# Shaping a nanobody against ThiS

The target is ThiS, a small bacterial sulfur-carrier protein involved in thiamine biosynthesis.

Target sequence: MPHGHVEVHVNGRPQDVPPDTSVRELLARLGIAGERIAVAVNRSVVPRSAFDTHQLAAGDRVEILEAVGGG

Starting nanobody (VHH): QVQLQESGGGLVQPGGSLRLSCAASGDISIMSQLGWYRQSPGKQRELVATILSDGLAAHVYSVKGRFTISRENAKNAWYLQMNSLKPEDTGVYYCHALKTPTDDSWGQGTQVTVSS

In silico complex, binder last:
């Protein structure tokens, strides 16, 4: 892997991303869009307000989930 | 440290329903999130559903439309309603309470077996 990429795991599968990739950028790279998306990193939910600022690190385990309960 | 105890597991036929309960020994209103995980033999423990302090629920896509997480702060409890159960839902289900990313608690697990 060239310098500047790190490996994370998304729904149990490896994914290489640039360093300091945010949760929002990860979703965009994977082509994942929608209003009812929740994301957990290392078993802790990242609030949607933090998608643009939460940066991923090597070895992070990311779960992309269906959000329910909003109107 | 909060102690957690699951109940409501058992043997059920495909298409059946179960309701899991998690009872906590302390105040769950201070937890940032509550959840359910499951583990099949020989596999890693996986997230099934989580519910935040503001009531936002999230479920893995494999249980979409079939499972519903809910909570009752007044009873220090949360639940997993499991409908339309499939053999692949078989496993040990654990409840989980997260206060901070480094301060969490797990239950002992309850077996769910879906078999004809």
């Amino acid at each position: 892997m060239p310098h500047g990429h790190v490996e994370v795991h998304v729904n149990g599968r490896p994914q290489d991303v640039p360093p300091d990739t945010s949760v929002r950028e990860l979703l965009a790279r994977l082509g994942i869009a929608g209003e009812r998306i929740a994301v957990a990193v290392n078993r802790s939910v990242v609030p949607r307000s933090a998608f643009d600022t939460h940066q991923l690190a090597a070895g992070d385990r990311v779960e992309i989930l269906e959000a329910v309960g909003g109107g | 440290q909060v102690q957690l105890q699951e109940s409501g597991g058992g043997l059920v036929q495909p298409g059946g329903s179960l309701r899991l309960s998690c009872a906590a020994s302390g105040d769950i209103s201070i937890m940032s999130q509550l959840g359910w995980y499951r583990q099949s033999p020989g596999k890693q423990r996986e997230l099934v559903a989580t519910i935040l302090s503001d009531g936002l629920a999230a479920h893995v896509y494999s249980v979409k439309g079939r499972f519903t997480i809910s909570r009752e702060n007044a009873k220090n409890a949360w639940y997993l309603q499991m409908n339309s159960l499939k053999p692949e839902d078989t496993g040990v289900y654990y409840c989980h309470a997260l206060k901070t990313p480094t301060d969490d608690s797990w239950g002992q697990g309850t077996q769910v077996t879906v078999s004809s």

The site on ThiS combines strand residues (I37, A38, A40 and E63 through G69) with loop residues (R36, R43 through V45, R61, G70 and G71). Numbering runs sequentially along each chain and follows no antibody scheme.

At the start, binder A57 and H59 in CDR2 form backbone hydrogen bonds with target V68 and E66, respectively. Binder L47, A58, V60 and Y61 gather around target L65, while binder Q33, Y37, L52, L98 and W106 meet the target's R43–V45 loop.

All structures and outcomes here come from computation, and none from experiment. Each mutant is built on the running best and compared with it, beginning with the starting nanobody.

## The CDR2 strand and CDR1

What happens when A57→F puts an aromatic ring in the binder's CDR2? The mutant ranks lower and is set aside. F57 keeps alanine's backbone hydrogen bond to target V68 and now also rests against that residue, while binder H59 gains a hydrogen bond and packing with target E66. These added contacts do not explain the decline.

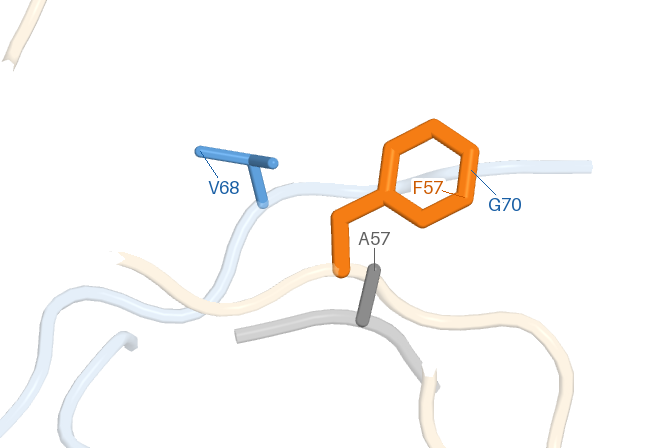
A57→F beside target V68 and G70, with the old side chain in gray, the new one in orange and target residues in blue. Dashes in these pictures mark polar contacts in a single prediction; the text counts only contacts that most of the models share.

How does Q33→W in CDR1 fare? Predicted binding is far weaker, so glutamine stays. Q33 hydrogen-bonds to the backbone of target R43 and V45 and lies against target S44 and V45. With tryptophan, the complex cannot be modelled reliably. A broad, rigid ring probably cannot reproduce the bonds that a slim amide makes to this loop.

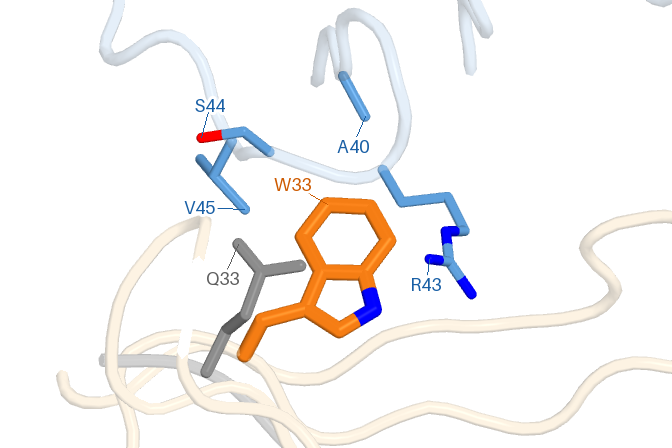
Q33→W with target A40, R43, S44 and V45.

What does A58→F do in CDR2? It ranks far lower and is dropped. Alanine's methyl group sits against target L65, whereas the phenylalanine mutant has no dependable placement on ThiS. A ring suits a nonpolar neighbor chemically, but it may be hard to accommodate here.

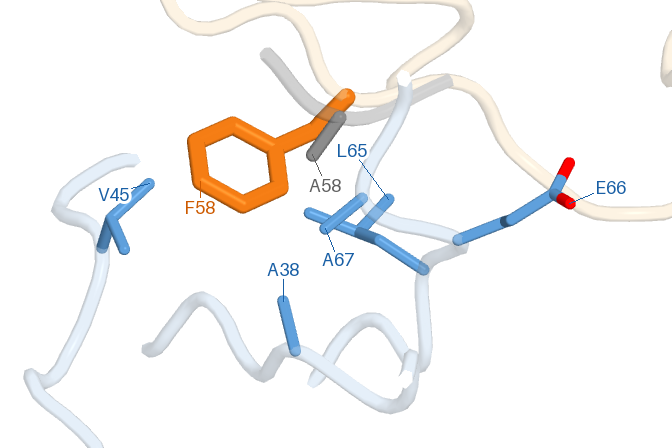
A58→F among target A38, V45, L65, E66 and A67.

## CDR3 and the patch around target L65

What comes of lengthening an acidic CDR3 side chain by one carbon, D104→E? The modelled interaction gets stronger, and this mutant becomes the running best. D104 has no consistent contact with ThiS, but E104 forms a salt bridge with target R43. The extra reach plausibly brings the carboxylate within range of the arginine. The gain comes even though binder Q33 loses its packing against target S44.

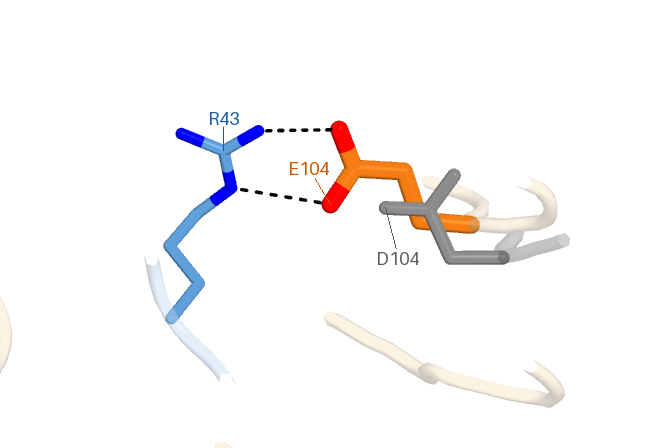
D104→E and target R43.

With E104 in place, how does A58→K compare? It is computed to be highly unfavorable, and alanine is retained. The contact with target L65 gives way to an uncertain binding arrangement. Lysine is long and charged, and placing it against a leucine is likely to cost it water contacts with little in return.

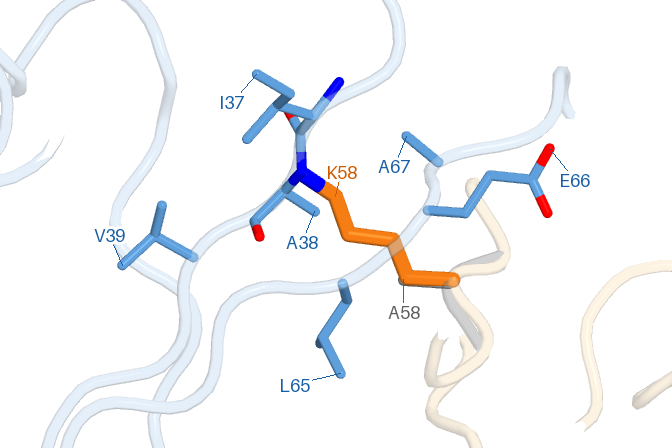
A58→K overlaid on the earlier design's pose, near target I37–V39 and L65–A67.

And the shorter, neutral amide of A58→N? This mutant also ranks far below the running best and is discarded. Where alanine meets target L65, asparagine yields no trustworthy model of the complex. Charge therefore cannot be the only difficulty at this position, and a polar group may itself be a poor match for the patch.

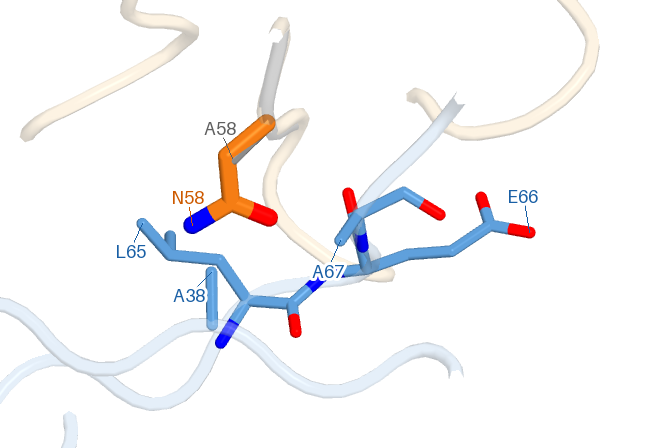
A58→N superimposed on the earlier design's pose, with target A38, L65, E66 and A67.

What is the effect of another glutamate in CDR3, through P101→E? Predicted binding is about the same, and the running best keeps proline. Both residues only graze target S44. The position seems peripheral enough to accept very different chemistry, and the new charge finds no salt-bridge partner.

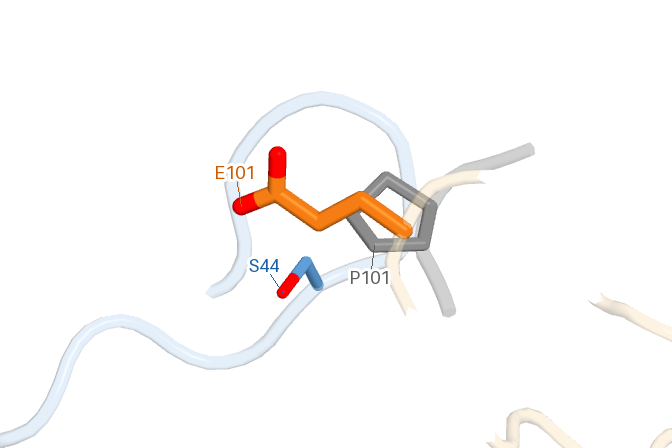
P101→E next to target S44.

Where does A58→Y rank? It comes out below the running best and is not kept. Tyrosine extends alanine's contact with target L65 to target A38, V45 and A67. Binder Q33 gains packing with target S44 and V45, and binder Y61 with target I37, but Y61 loses its hydrogen bond to the backbone of target L65. The ring may fit only by shifting its neighbors, at a cost that the wider contact does not repay.

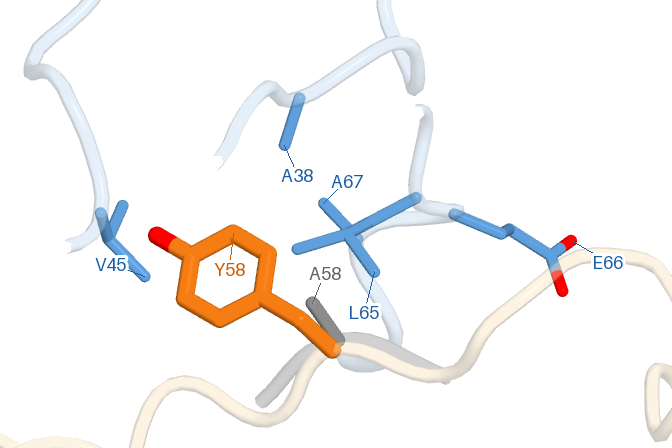
A58→Y among target A38, V45, L65, E66 and A67.

## Facing the target's R43–V45 loop

Does L52→F in CDR2 change the prediction? Yes, the modelled interaction gets much weaker, so leucine remains. L52 nestles against target V45, while the F52 mutant cannot be placed with confidence. Both side chains are hydrophobic, which suggests that size and shape matter at this contact too.

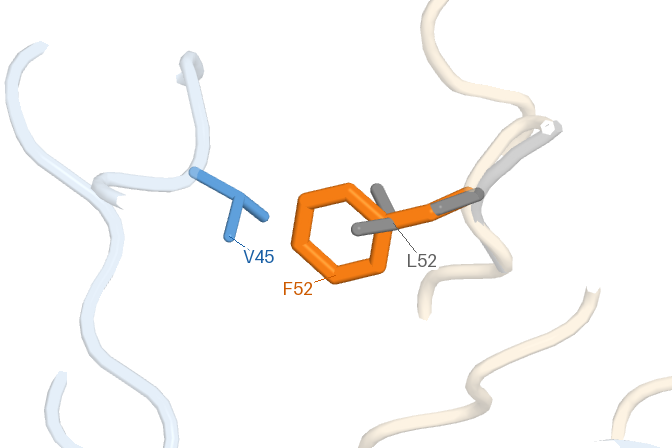
L52→F laid onto the earlier design's pose, beside target V45.

What follows from E104→W in CDR3? The mutant ranks far lower and is left behind. Glutamate's salt bridge with target R43 is removed, and no reliable complex emerges. Tryptophan can stack against arginine in other settings, but nothing here indicates that such stacking replaces the charge pair.

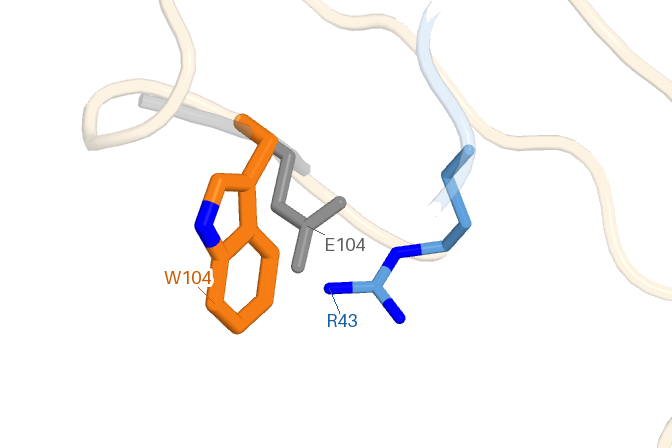
E104→W overlaid on the earlier design's pose, with target R43.

How about a smaller nonpolar residue at that position, E104→I? Predicted binding is again far weaker, and E104 stays. Isoleucine cannot form the salt bridge to target R43, and the binder's position becomes uncertain. Since two quite different shapes fare alike, the missing carboxylate is a likelier cause than bulk alone.

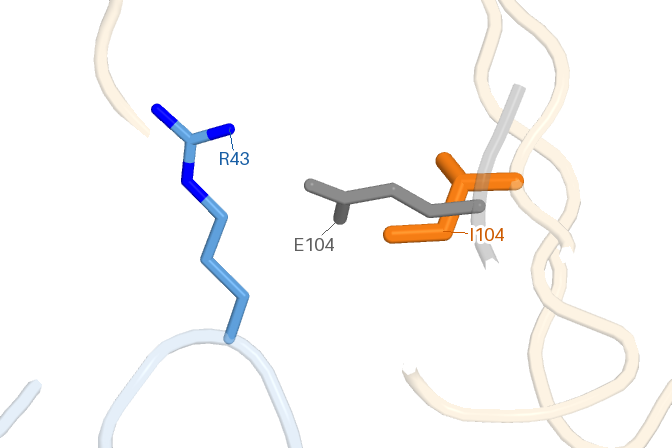
E104→I and target R43.

What does Q33→P do to the design? The mutation is computed to be strongly unfavorable and is not adopted. Glutamine's hydrogen bonds to the backbone of target R43 and V45 have no counterpart in proline, and the prediction settles on no clear arrangement. Proline may also distort CDR1, although loss of the amide is what this mutant shares with the tryptophan one.

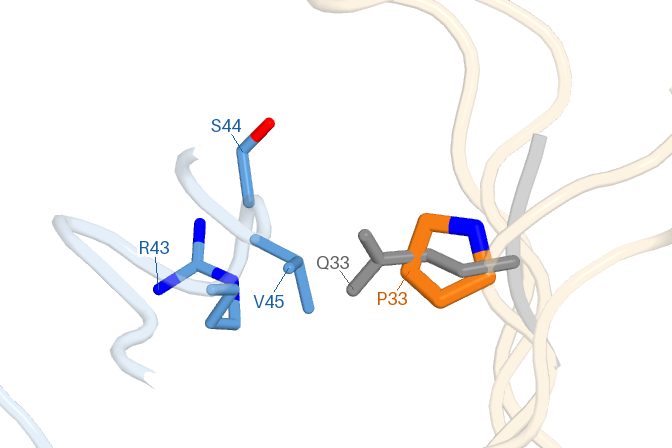
Q33→P superimposed on the earlier design's pose, with target R43, S44 and V45.

## CDR2 between the target's loop and tail

How does the design respond to A57→Q? It ranks higher, giving a new running best that carries A57→Q + D104→E. Q57 preserves alanine's backbone hydrogen bond with target V68. Binder H59 gains a hydrogen bond and packing with target E66, and binder Q33 gains packing with target V45. In exchange, binder V60 loses contact with target L65, and binder Y61 gives up its packing with target I64 and its hydrogen bond to the backbone of target L65.

The H59 contacts also appear with F57, which ranks lower, so they cannot explain the gain alone. A flexible polar side chain may simply suit this spot better than a ring does.

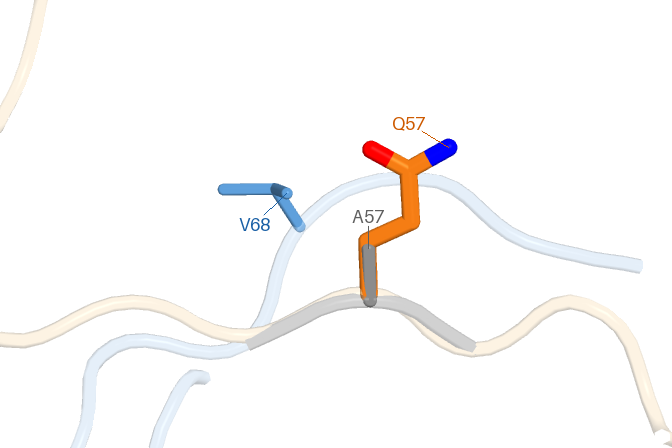
A57→Q beside target V68.

On this background, what results from L52→S? The modelled interaction weakens sharply, and leucine is kept. Serine is short and polar, and leucine's contact with target V45 gives way to a poorly defined complex. Together with the phenylalanine result, this points to a need for a medium-sized aliphatic side chain.

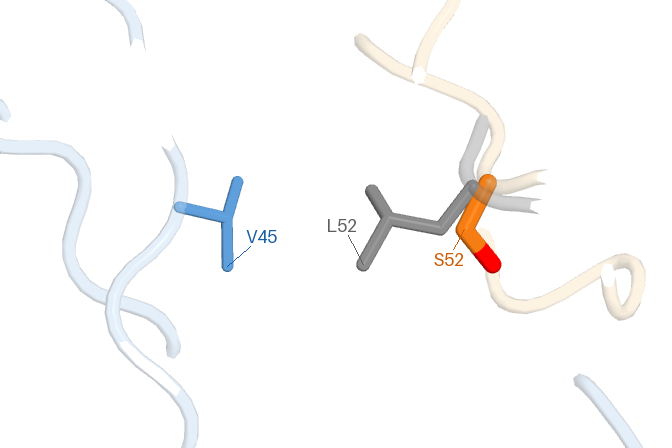
L52→S laid onto the earlier design's pose, near target V45.

What happens with G55→P in the CDR2 loop? This mutant ranks far lower, leaving glycine in place. G55 only brushes the target's G69–G71 tail, yet the proline version has no reliable docked position. So light a contact hardly explains the drop. More likely, the loop needs backbone angles that glycine allows and proline forbids.

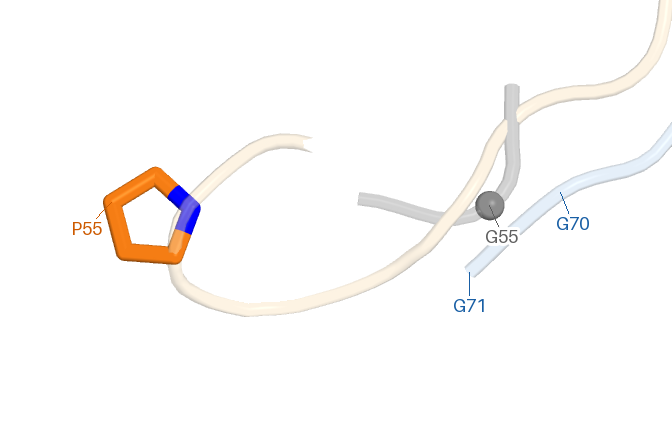
G55→P overlaid on the earlier design's pose, with target G70 and G71.

## Around target R43, V45 and L65–E66

How does E104→Q, which trades the acid for an amide of similar size, compare? Predicted binding is far weaker, so glutamate carries forward. In the running best, E104 both lies against target R43 and forms a salt bridge with it, whereas Q104 scarcely reaches it. With length nearly unchanged, this is the clearest sign that negative charge matters here.

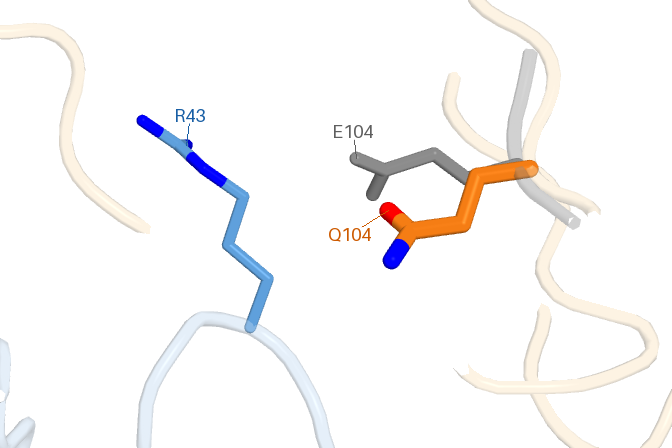
E104→Q and target R43.

What does A58→F do now that Q57 and E104 are present? It ranks lower, and alanine stays. This time the complex can be modelled, with the ring touching target A38, V45 and A67 in addition to alanine's partner, L65. The penalty is smaller than in the starting design, so the surrounding sequence appears to matter. As with tyrosine, however, broader contact brings no predicted benefit.

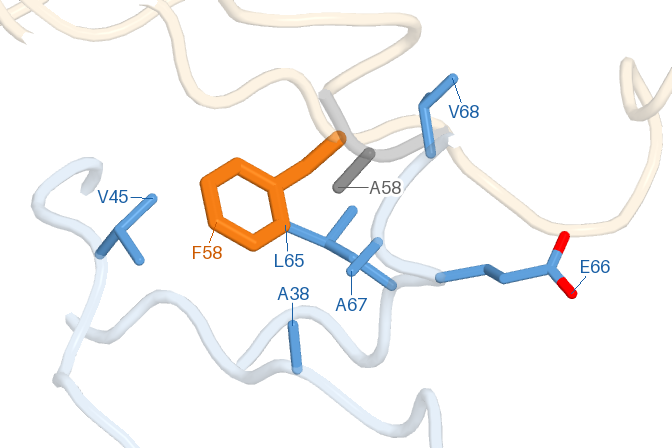
A58→F among target A38, V45 and L65–V68.

What is the result of removing a CDR2 side chain with T50→G? The change is computed to be very unfavorable and is discarded. Threonine makes only glancing contact with target V45, and glycine makes no lasting contact with ThiS. That difference seems too small to account for the outcome. Threonine, which favors strands, may instead support the binder's own structure.

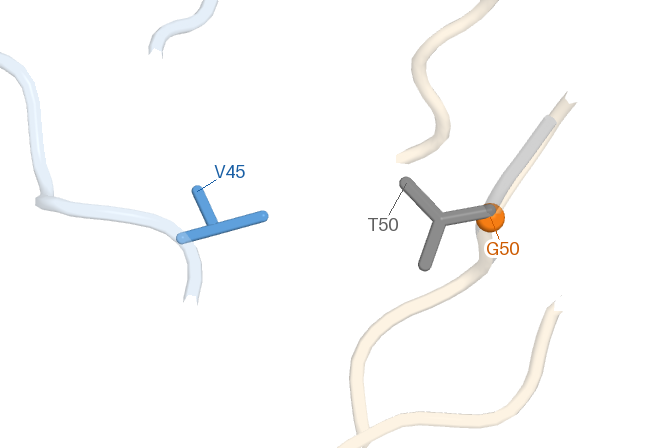
T50→G near target V45.

How does H59→G fare on the CDR2 strand? The modelled interaction gets weaker, and histidine is retained. G59 keeps the backbone-to-backbone hydrogen bond with target E66, but loses histidine's additional hydrogen bond to that residue and its packing against target E66 and V68. The side chain thus appears to add something beyond the backbone pairing, though glycine's flexibility may also play a part.

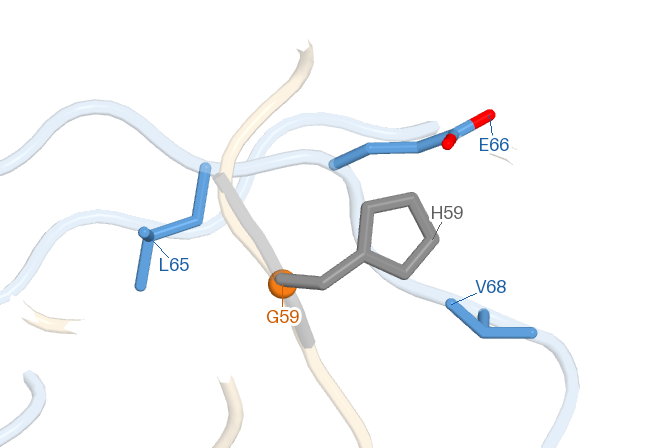
H59→G with target L65, E66 and V68.

## The interface as a whole

The best design overall is A57→Q + D104→E. It ranks far above the starting nanobody, and its interface is predicted with confidence.

Final sequence: QVQLQESGGGLVQPGGSLRLSCAASGDISIMSQLGWYRQSPGKQRELVATILSDGLQAHVYSVKGRFTISRENAKNAWYLQMNSLKPEDTGVYYCHALKTPTDESWGQGTQVTVSS

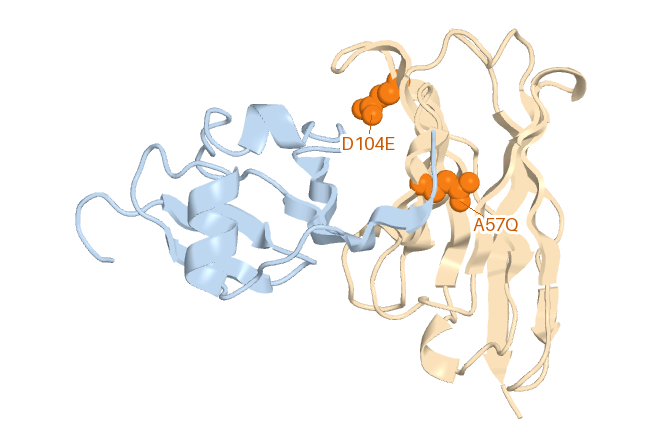
The whole final complex, with ThiS in pale blue, the binder in pale orange and the side chains from A57→Q + D104→E as orange spheres.

At the target's R43–V45 loop, the predictions favor a negative charge with enough reach. Glutamate at binder position 104 pairs with target R43, which binder Y37 and W106 also flank. Aspartate makes no steady contact, and glutamine, isoleucine and tryptophan rank far below glutamate. The same loop favors glutamine at binder position 33 for hydrogen bonds to its backbone, and leucine at 52 against target V45.

Along the target's L65–V68 strand, the predictions favor backbone pairing through binder positions 57 and 59, with glutamine at 57 and histidine at 59. Between them, a small nonpolar alanine at 58 outranks every replacement tried. Binder L47 and Y61 also cover target L65, and binder K64 forms a salt bridge with target E66 despite lying near the like-charged target R36, although no mutant tests these framework contacts.

The predictions argue against aromatic rings at binder positions 33, 52, 57 and 58, polar replacements at 52 and 58, proline at 33 or 55, and glycine at 50 or 59. They favor keeping binder T50 and G55, even though both touch ThiS only lightly.